# Side-chain swaps in a minibinder against Gifsy-1 prophage VtaK

The target was the bacterial Gifsy-1 prophage protein VtaK, possibly a single domain of it.

Target sequence: MALVHSHPGGQPYLSDVDRRLQVQSDLPWWLVCAGQVHKFRCVPHLTGRQFKHGVFDCYTLFRDAYHLAGIDMPDFHRDDDWWRHGDNLYLDNLETTGFYRVSAASAQPGDVLICCFGSSVPNHAAIYCGDGELLHHIPEQLSKRERYTDKWQRRTHSIWRHRAWREFAFTGICNDFAAASACR

Starting binder sequence: QNIRRYEVTIIVLDRRGRLRRVDGRVEKDDDNRVRIIFEHDGRTRVISFRGEIDLDEPLIILILLD

Folding the sequences together gives this model.
Amino acid sequence: MALVHSHPGGQPYLSDVDRRLQVQSDLPWWLVCAGQVHKFRCVPHLTGRQFKHGVFDCYTLFRDAYHLAGIDMPDFHRDDDWWRHGDNLYLDNLETTGFYRVSAASAQPGDVLICCFGSSVPNHAAIYCGDGELLHHIPEQLSKRERYTDKWQRRTHSIWRHRAWREFAFTGICNDFAAASACR
Amino acid sequence: QNIRRYEVTIIVLDRRGRLRRVDGRVEKDDDNRVRIIFEHDGRTRVISFRGEIDLDEPLIILILLD
């Protein structure tokens, strides 16, 4: 079963009302915009996720956020603590999945912050939201937006942008923030 | 050039979240041109797009009207 919604003249991203209804329905949605169909699987709201490695973790959050922004990311199998085994999952795969590095001075909403927590190998990904905020999911915490403080900045190894990122793509992510805020 | 027709269950979801079943169908050609054709409020409505959709099993389509 799929829900079809039409945005004649709008942007190809789900609105806050759309996201609220999608999460309530637990259905895939087909958004028709400018004669094209955009398919959105039902992902959980980006904030408030309980951490479970391989199911709801920093990569799953990143992949689901990018899905709402209209960019499909692969689902990588990953062992617990993959960085301890010498694997460099983020740095080895970012360019082949369409990302390129950007400077901190040029950071914009939607850029990916690749971070090191307790390791010289980057082991965490967060999404820059603009205005000094980031979206992240750390073990034993709910996923959340947080201030991009000096603590986070010192742990930032590199910042990356997707080649397919569209000017208004952050709208899909921001609309989910609004939809989640309206829920009790 | 070849148009396939699919009988589907179509349900319209209004802005208040109310569901109503309506008469309709899906037409798809070999170029992935799709038309969802349905009756709502005494009018025939058409949603048209190009894209791959899987119609190999019974499908329920929920339509959210603006």

All structures and binding effects here were computed, and only experiments could confirm them.

## 1. Position 53

The first mutant swapped I to S at binder position 53, and the calculation disfavored it. In the starting design, this loop isoleucine lay against the target's W30. With serine, the complex could not be modelled reliably. A small polar side chain was probably a poor partner for the broad tryptophan ring. The starting design remained the incumbent, the one to beat.

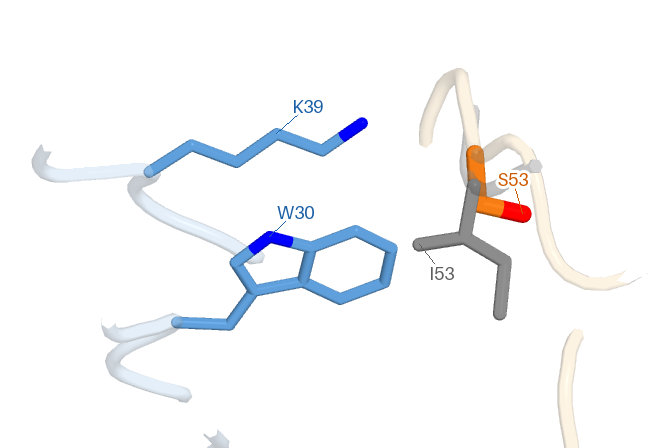
I to S at position 53 near target W30 and K39, with the old side chain gray, the new one orange and target residues blue. Each close-up shows one of several predicted models, with close polar atoms joined by dashes; only those that persist from model to model count as bonds in the text.

## 2. Positions 53, 60 and 61

Swapping I to M at position 53, I to L at position 60 and I to A at position 61 had a negative predicted effect. The original isoleucines had touched target W30, M1 and V4, respectively, and I60 had also paired its backbone with target A2. The mutant had no dependable placement. Alanine may have left a gap over V4, but no single swap could be blamed.

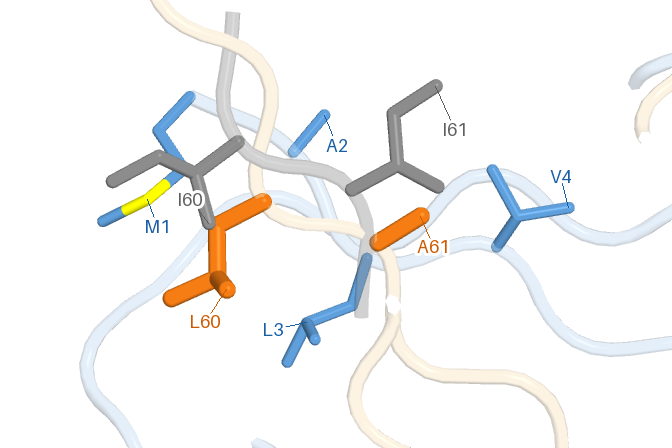
I to L at position 60 and I to A at position 61, with target M1, A2, L3 and V4.

## 3. Positions 51, 61 and 62

With G to F at position 51, I to N at position 61 and L to W at position 62, the design was inferior by the score. Binder G51 had only grazed target V37, while I61 had covered V4, and L62 had touched L3 and formed backbone hydrogen bonds with A2 and V4. The new binding arrangement was uncertain. Either added bulk or a polar group beside V4 could have disturbed the fit.

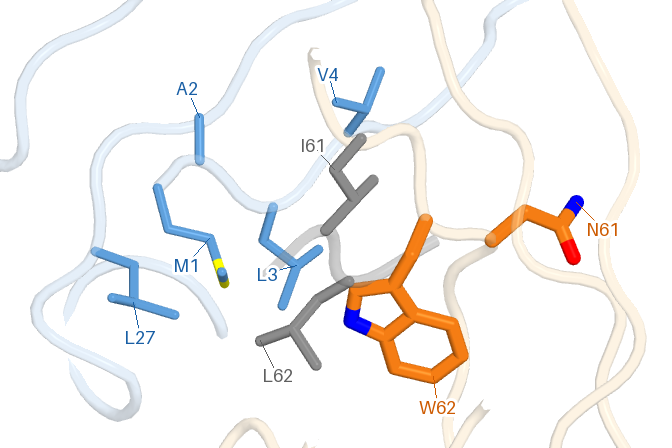
L to W at position 62 and I to N at position 61, with target M1 through V4 and L27.

## 4. Position 47

A single swap, I to A at position 47, made the modelled interaction much weaker. From its strand, binder I47 had reached both V4 and V32 of the target. The alanine mutant yielded no trustworthy complex. A lone methyl group was presumably too short to span the two valines.

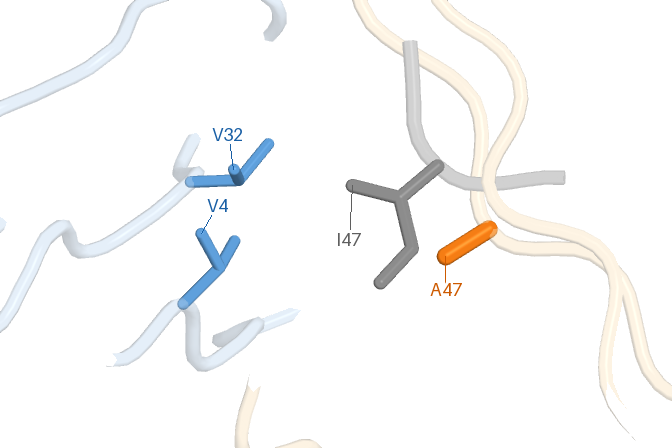
I to A at position 47, with target V4 and V32.

## 5. Position 53

The calculation favored I to V at position 53. Valine kept the contact with target W30 and added one with V37, and binder L55 also settled against W30. Unlike the serine tried earlier, valine preserved a branched, nonpolar side chain, and its smaller size may have let the loop sit more snugly. This mutant became the incumbent.

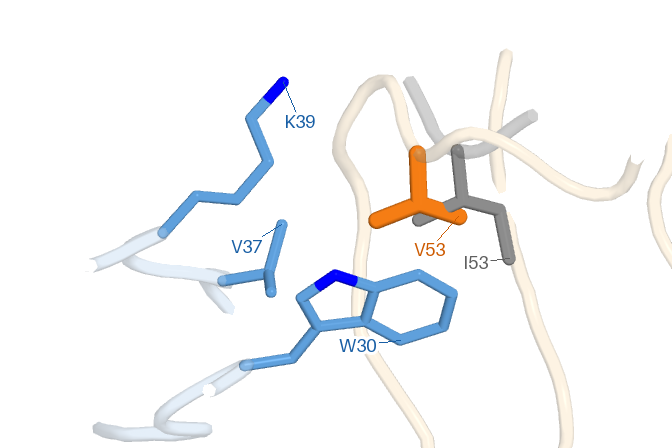
I to V at position 53, with target W30, V37 and K39.

## 6. Position 66

The predicted effect of D to N at position 66 was negative. Both versions of the binder's last residue only brushed target H5 and S6, so removing the charge brought no new bond. Elsewhere, binder L59 gained contact with target M1, but L55 left W30 and L64 lost its hydrogen bond to H5. Those losses may have mattered, though their link to the swap was unclear.

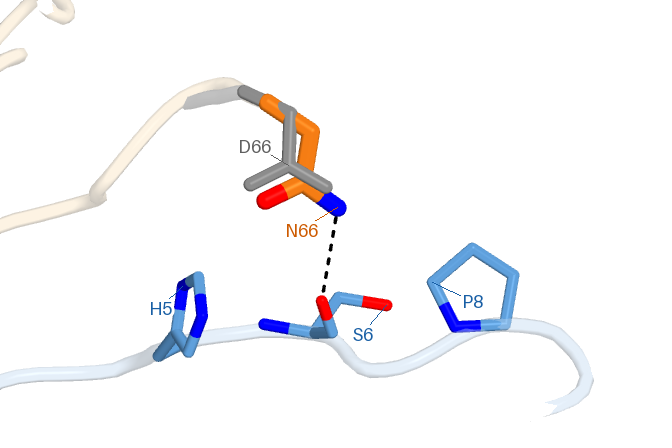
D to N at position 66, with target H5, S6 and P8.

## 7. Positions 54, 55 and 66

A mutant combining D to M at position 54, L to A at position 55 and D to Q at position 66 was far inferior by the score. Binder L55 had rested on target W30, whereas D54 had only skimmed W30, and D66 had skimmed H5 and S6. No reliable complex emerged. Trimming the leucine was a plausible cause, but the other swaps could have contributed.

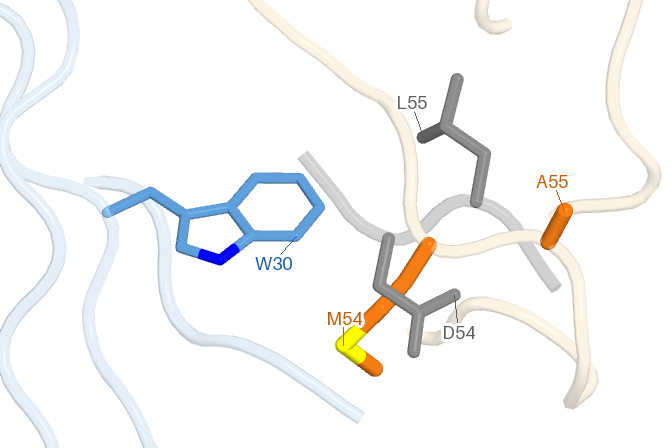
D to M at position 54 and L to A at position 55 near target W30, with the mutant laid onto the earlier design's pose.

## 8. Position 64

The modelled interaction became much weaker with L to K at position 64. The leucine had nestled among target L3, H5 and W29, with backbone hydrogen bonds to V4 and H5. Lysine kept the H5 interactions and formed a salt bridge with target D18, but gave up L3, W29 and the V4 bond.

Other links went too: binder I47 with target V4, V53 with V37, and the backbone bond from L62 to A2. The new charge pair apparently could not repay the lost hydrophobic contact and strand pairing.

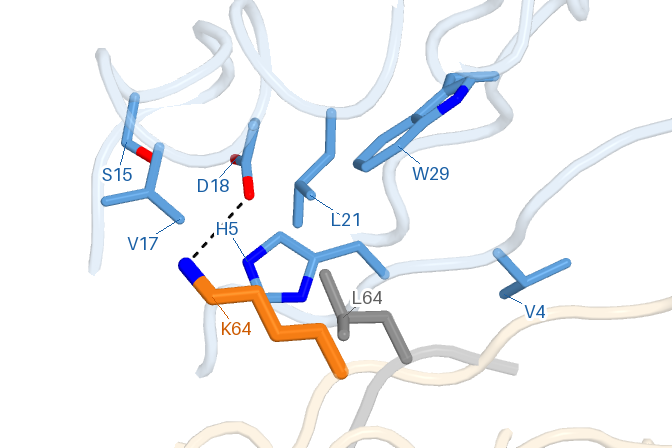
L to K at position 64, with target residues including V4, H5, D18 and W29.

## 9. Positions 50, 60 and 61

Together, R to T at position 50, I to S at position 60 and I to L at position 61 had a positive predicted effect. Binder T50 retained the backbone bond to target G35 and added one to V37, consistent with threonine's preference for strands. S60 preserved the contact with target M1 and the backbone bond to A2, so a large side chain seemed unnecessary there.

Binder L61 still covered target V4 and now reached W30, which F49 also touched. The credit could not be divided among the swaps, and all three passed into the new incumbent.

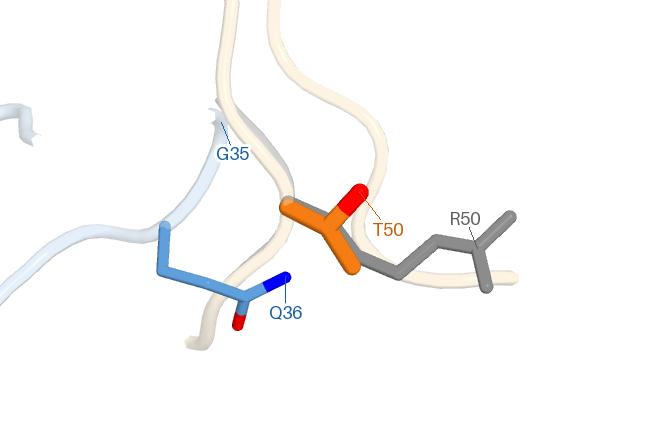
R to T at position 50, with target G35 and Q36.

## 10. Position 36

The calculation strongly disfavored I to V at position 36. The binder's isoleucine had reached target V4, but valine, one carbon smaller, held no lasting contact with the target. Binder F49 also lost W30. The same swap had helped at position 53, but here the extra reach appeared necessary to complete the hydrophobic cluster.

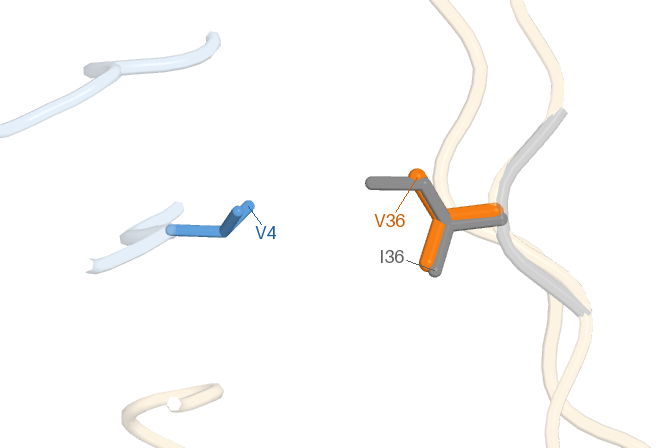
I to V at position 36, with target V4.

## 11. Position 66

Tried on the current incumbent, D to N at position 66 made the modelled interaction stronger. Aspartate had only passed close to target H5 and S6, whereas asparagine hydrogen-bonded to the backbone of S6. Its amide can donate a hydrogen bond, which a charged aspartate cannot.

This swap had been disfavored before positions 50, 60 and 61 changed, so its value seemed to depend on the surrounding sequence. N66 was carried forward.

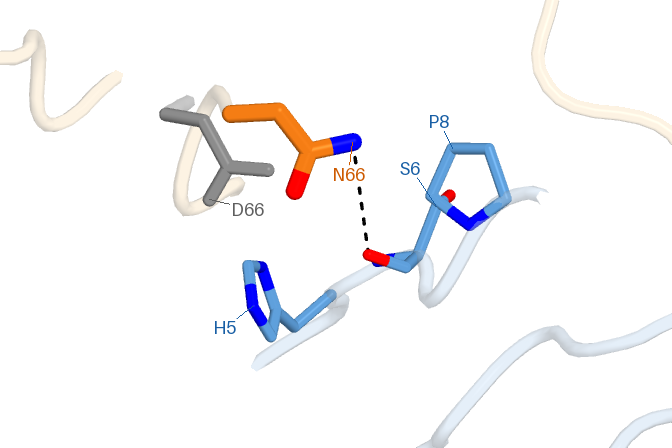
D to N at position 66, with target H5, S6 and P8.

## 12. Position 61

Swapping L to F at position 61 gave a mutant far inferior by the score. Phenylalanine touched target V4 and W30, just as leucine had. However, binder T50 lost its backbone bond to target V37, and L64 lost contact with L3. The larger, rigid ring may have wedged the partners apart, keeping its own contacts at the expense of others.

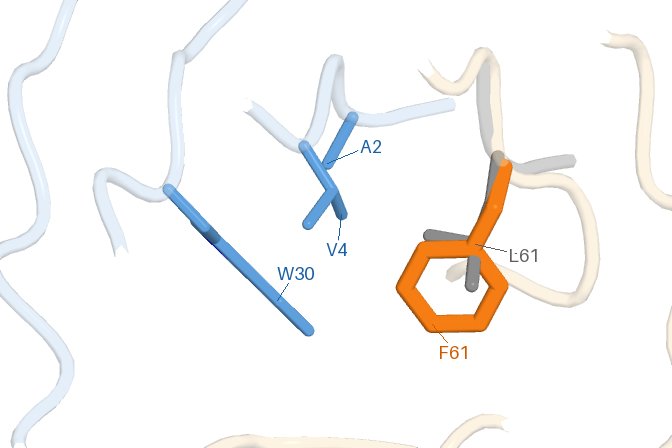
L to F at position 61, with target A2, V4 and W30.

## 13. Position 6

For Y to R at position 6, the predicted effect was negative. Neither side chain on the binder's first strand engaged the target consistently. Binder L59 gained contact with target W30 and N66 gained a hydrogen bond to H5, while L64 lost its own bond to H5. These indirect shifts did not clearly explain the result.

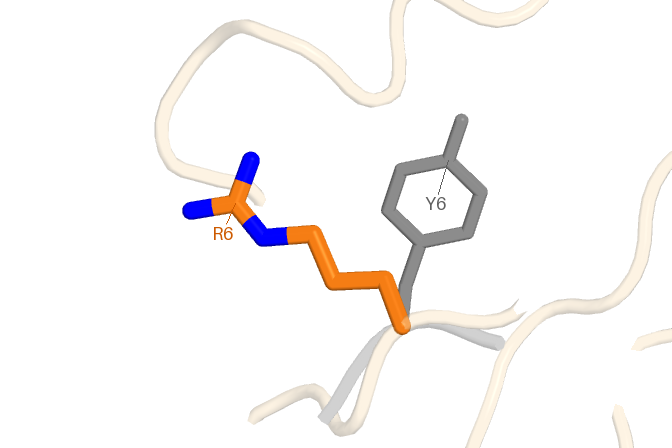
Y to R at position 6, with no target residue near enough to draw.

## 14. Positions 23, 55 and 64

The combination of D to P at position 23, L to P at position 55 and L to K at position 64 was strongly disfavored by the calculation. Binder position 23 had no stable target contact in either form, and P55 lost the leucine's faint touch on target W30.

Binder K64 again touched target H5 and paired with D18, but lost L3, W29 and the backbone bonds to V4 and H5. T50 also lost its bond to target V37. This echoed the lysine-only mutant, although the prolines may have added strain.

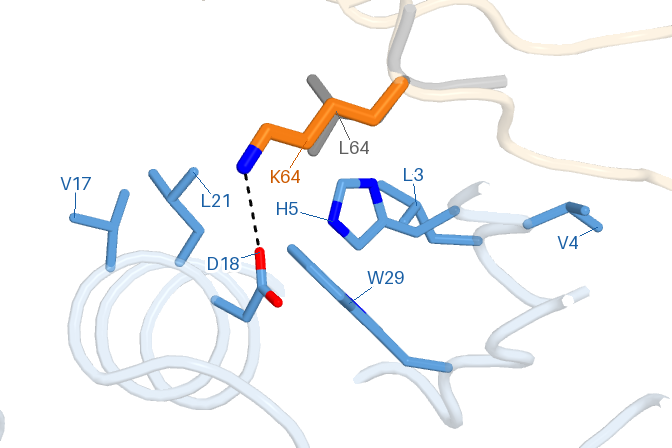
L to K at position 64, with target residues including L3, H5, D18 and W29.

## 15. Positions 16, 41 and 59

The modelled interaction was essentially unchanged by R to Q at position 16, D to R at position 41 and L to R at position 59. The first two sat in binder loops without persistent target contacts. Position 59 traded a glancing contact with target W30 for equally light ones with M1 and A2, and binder F49 lost W30. These peripheral sites seemed tolerant as a group, and the incumbent stayed.

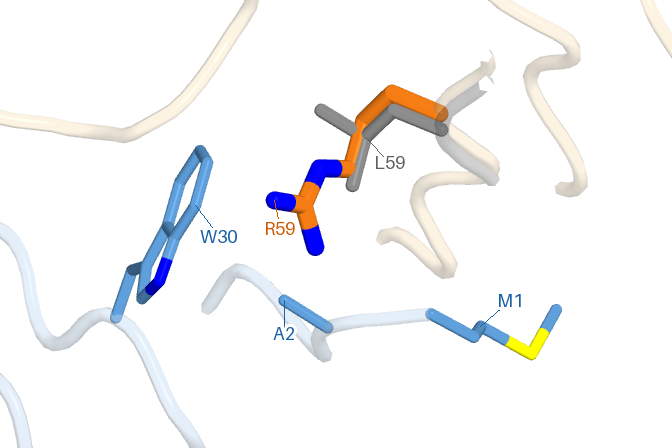
L to R at position 59, with target M1, A2 and W30.

## 16. Position 55

On its own, L to P at position 55 had a strongly negative predicted effect. The leucine had only grazed target W30, yet the mutant could not be placed with confidence. So light a contact hardly explained the drop. Proline restricts the backbone and lacks an amide hydrogen, so it may have distorted the loop leading into the binder strand that paired with the target.

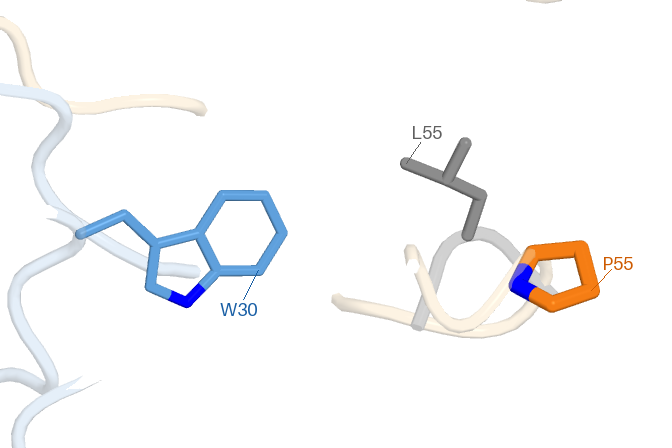
L to P at position 55, with target W30.

## 17. Positions 49, 62 and 64

Swapping F to M at position 49, L to I at position 62 and L to I at position 64 made the modelled interaction much weaker. Binder F49 had spanned target W30, V32, Q36 and V37. Both leucines had touched target L3 and paired their backbones with that strand, and L64 had also reached H5 and W29.

The mutant's structure on the target was unreliable. All three replacements were hydrophobic, which suggested that shape mattered too, though no swap was tested alone.

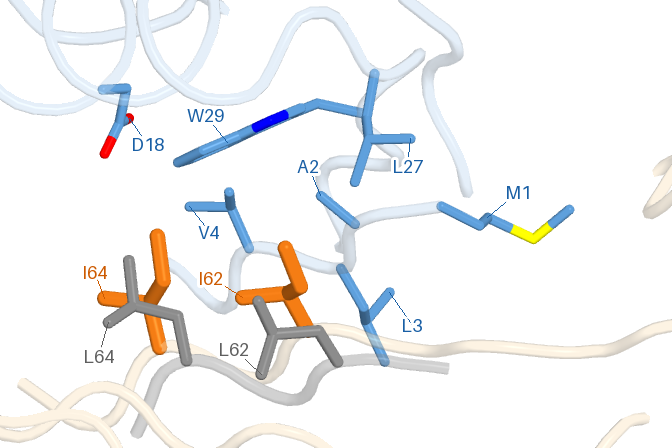
L to I at positions 62 and 64, with target residues including L3, V4 and W29.

## The resulting design and the target's preferences

The best design came from mutant 11 and carried T50, V53, S60, L61 and N66. It was far superior to the start by the score, and its interface was predicted with confidence.

Final binder sequence: QNIRRYEVTIIVLDRRGRLRRVDGRVEKDDDNRVRIIFEHDGRTRVISFTGEVDLDEPLSLLILLN

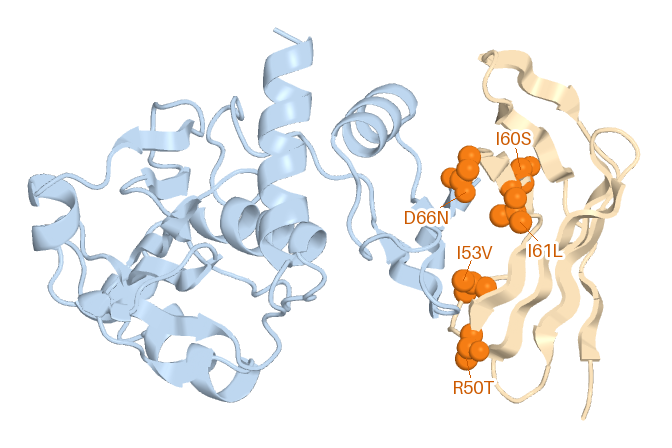
The final complex, with the target pale blue, the binder pale orange and side chains differing from the start as orange spheres.

The predictions favored backbone pairing along two target strands: binder S60, L62 and L64 with target A2 through H5, and T50 with G35 and V37. At the margins, binder E52 bonded to target K39, and N66 to S6, though that amide helped only in the later background.

Around this framework, they favored closely fitted hydrophobic side chains. Isoleucines at binder positions 36 and 47 covered target V4, with I47 also reaching V32. The aromatic F49 spread from target W30 to V37, while a compact valine at 53 and a leucine at 61 met W30. Leucines at 62 and 64 lay against target L3, with L64 extending to H5 and W29. Position 60 accepted a small polar residue.

The calculation argued against shortening positions 36 or 47, serine at 53, proline at 55, phenylalanine at 61, and lysine at 64, even when that lysine gained a salt bridge.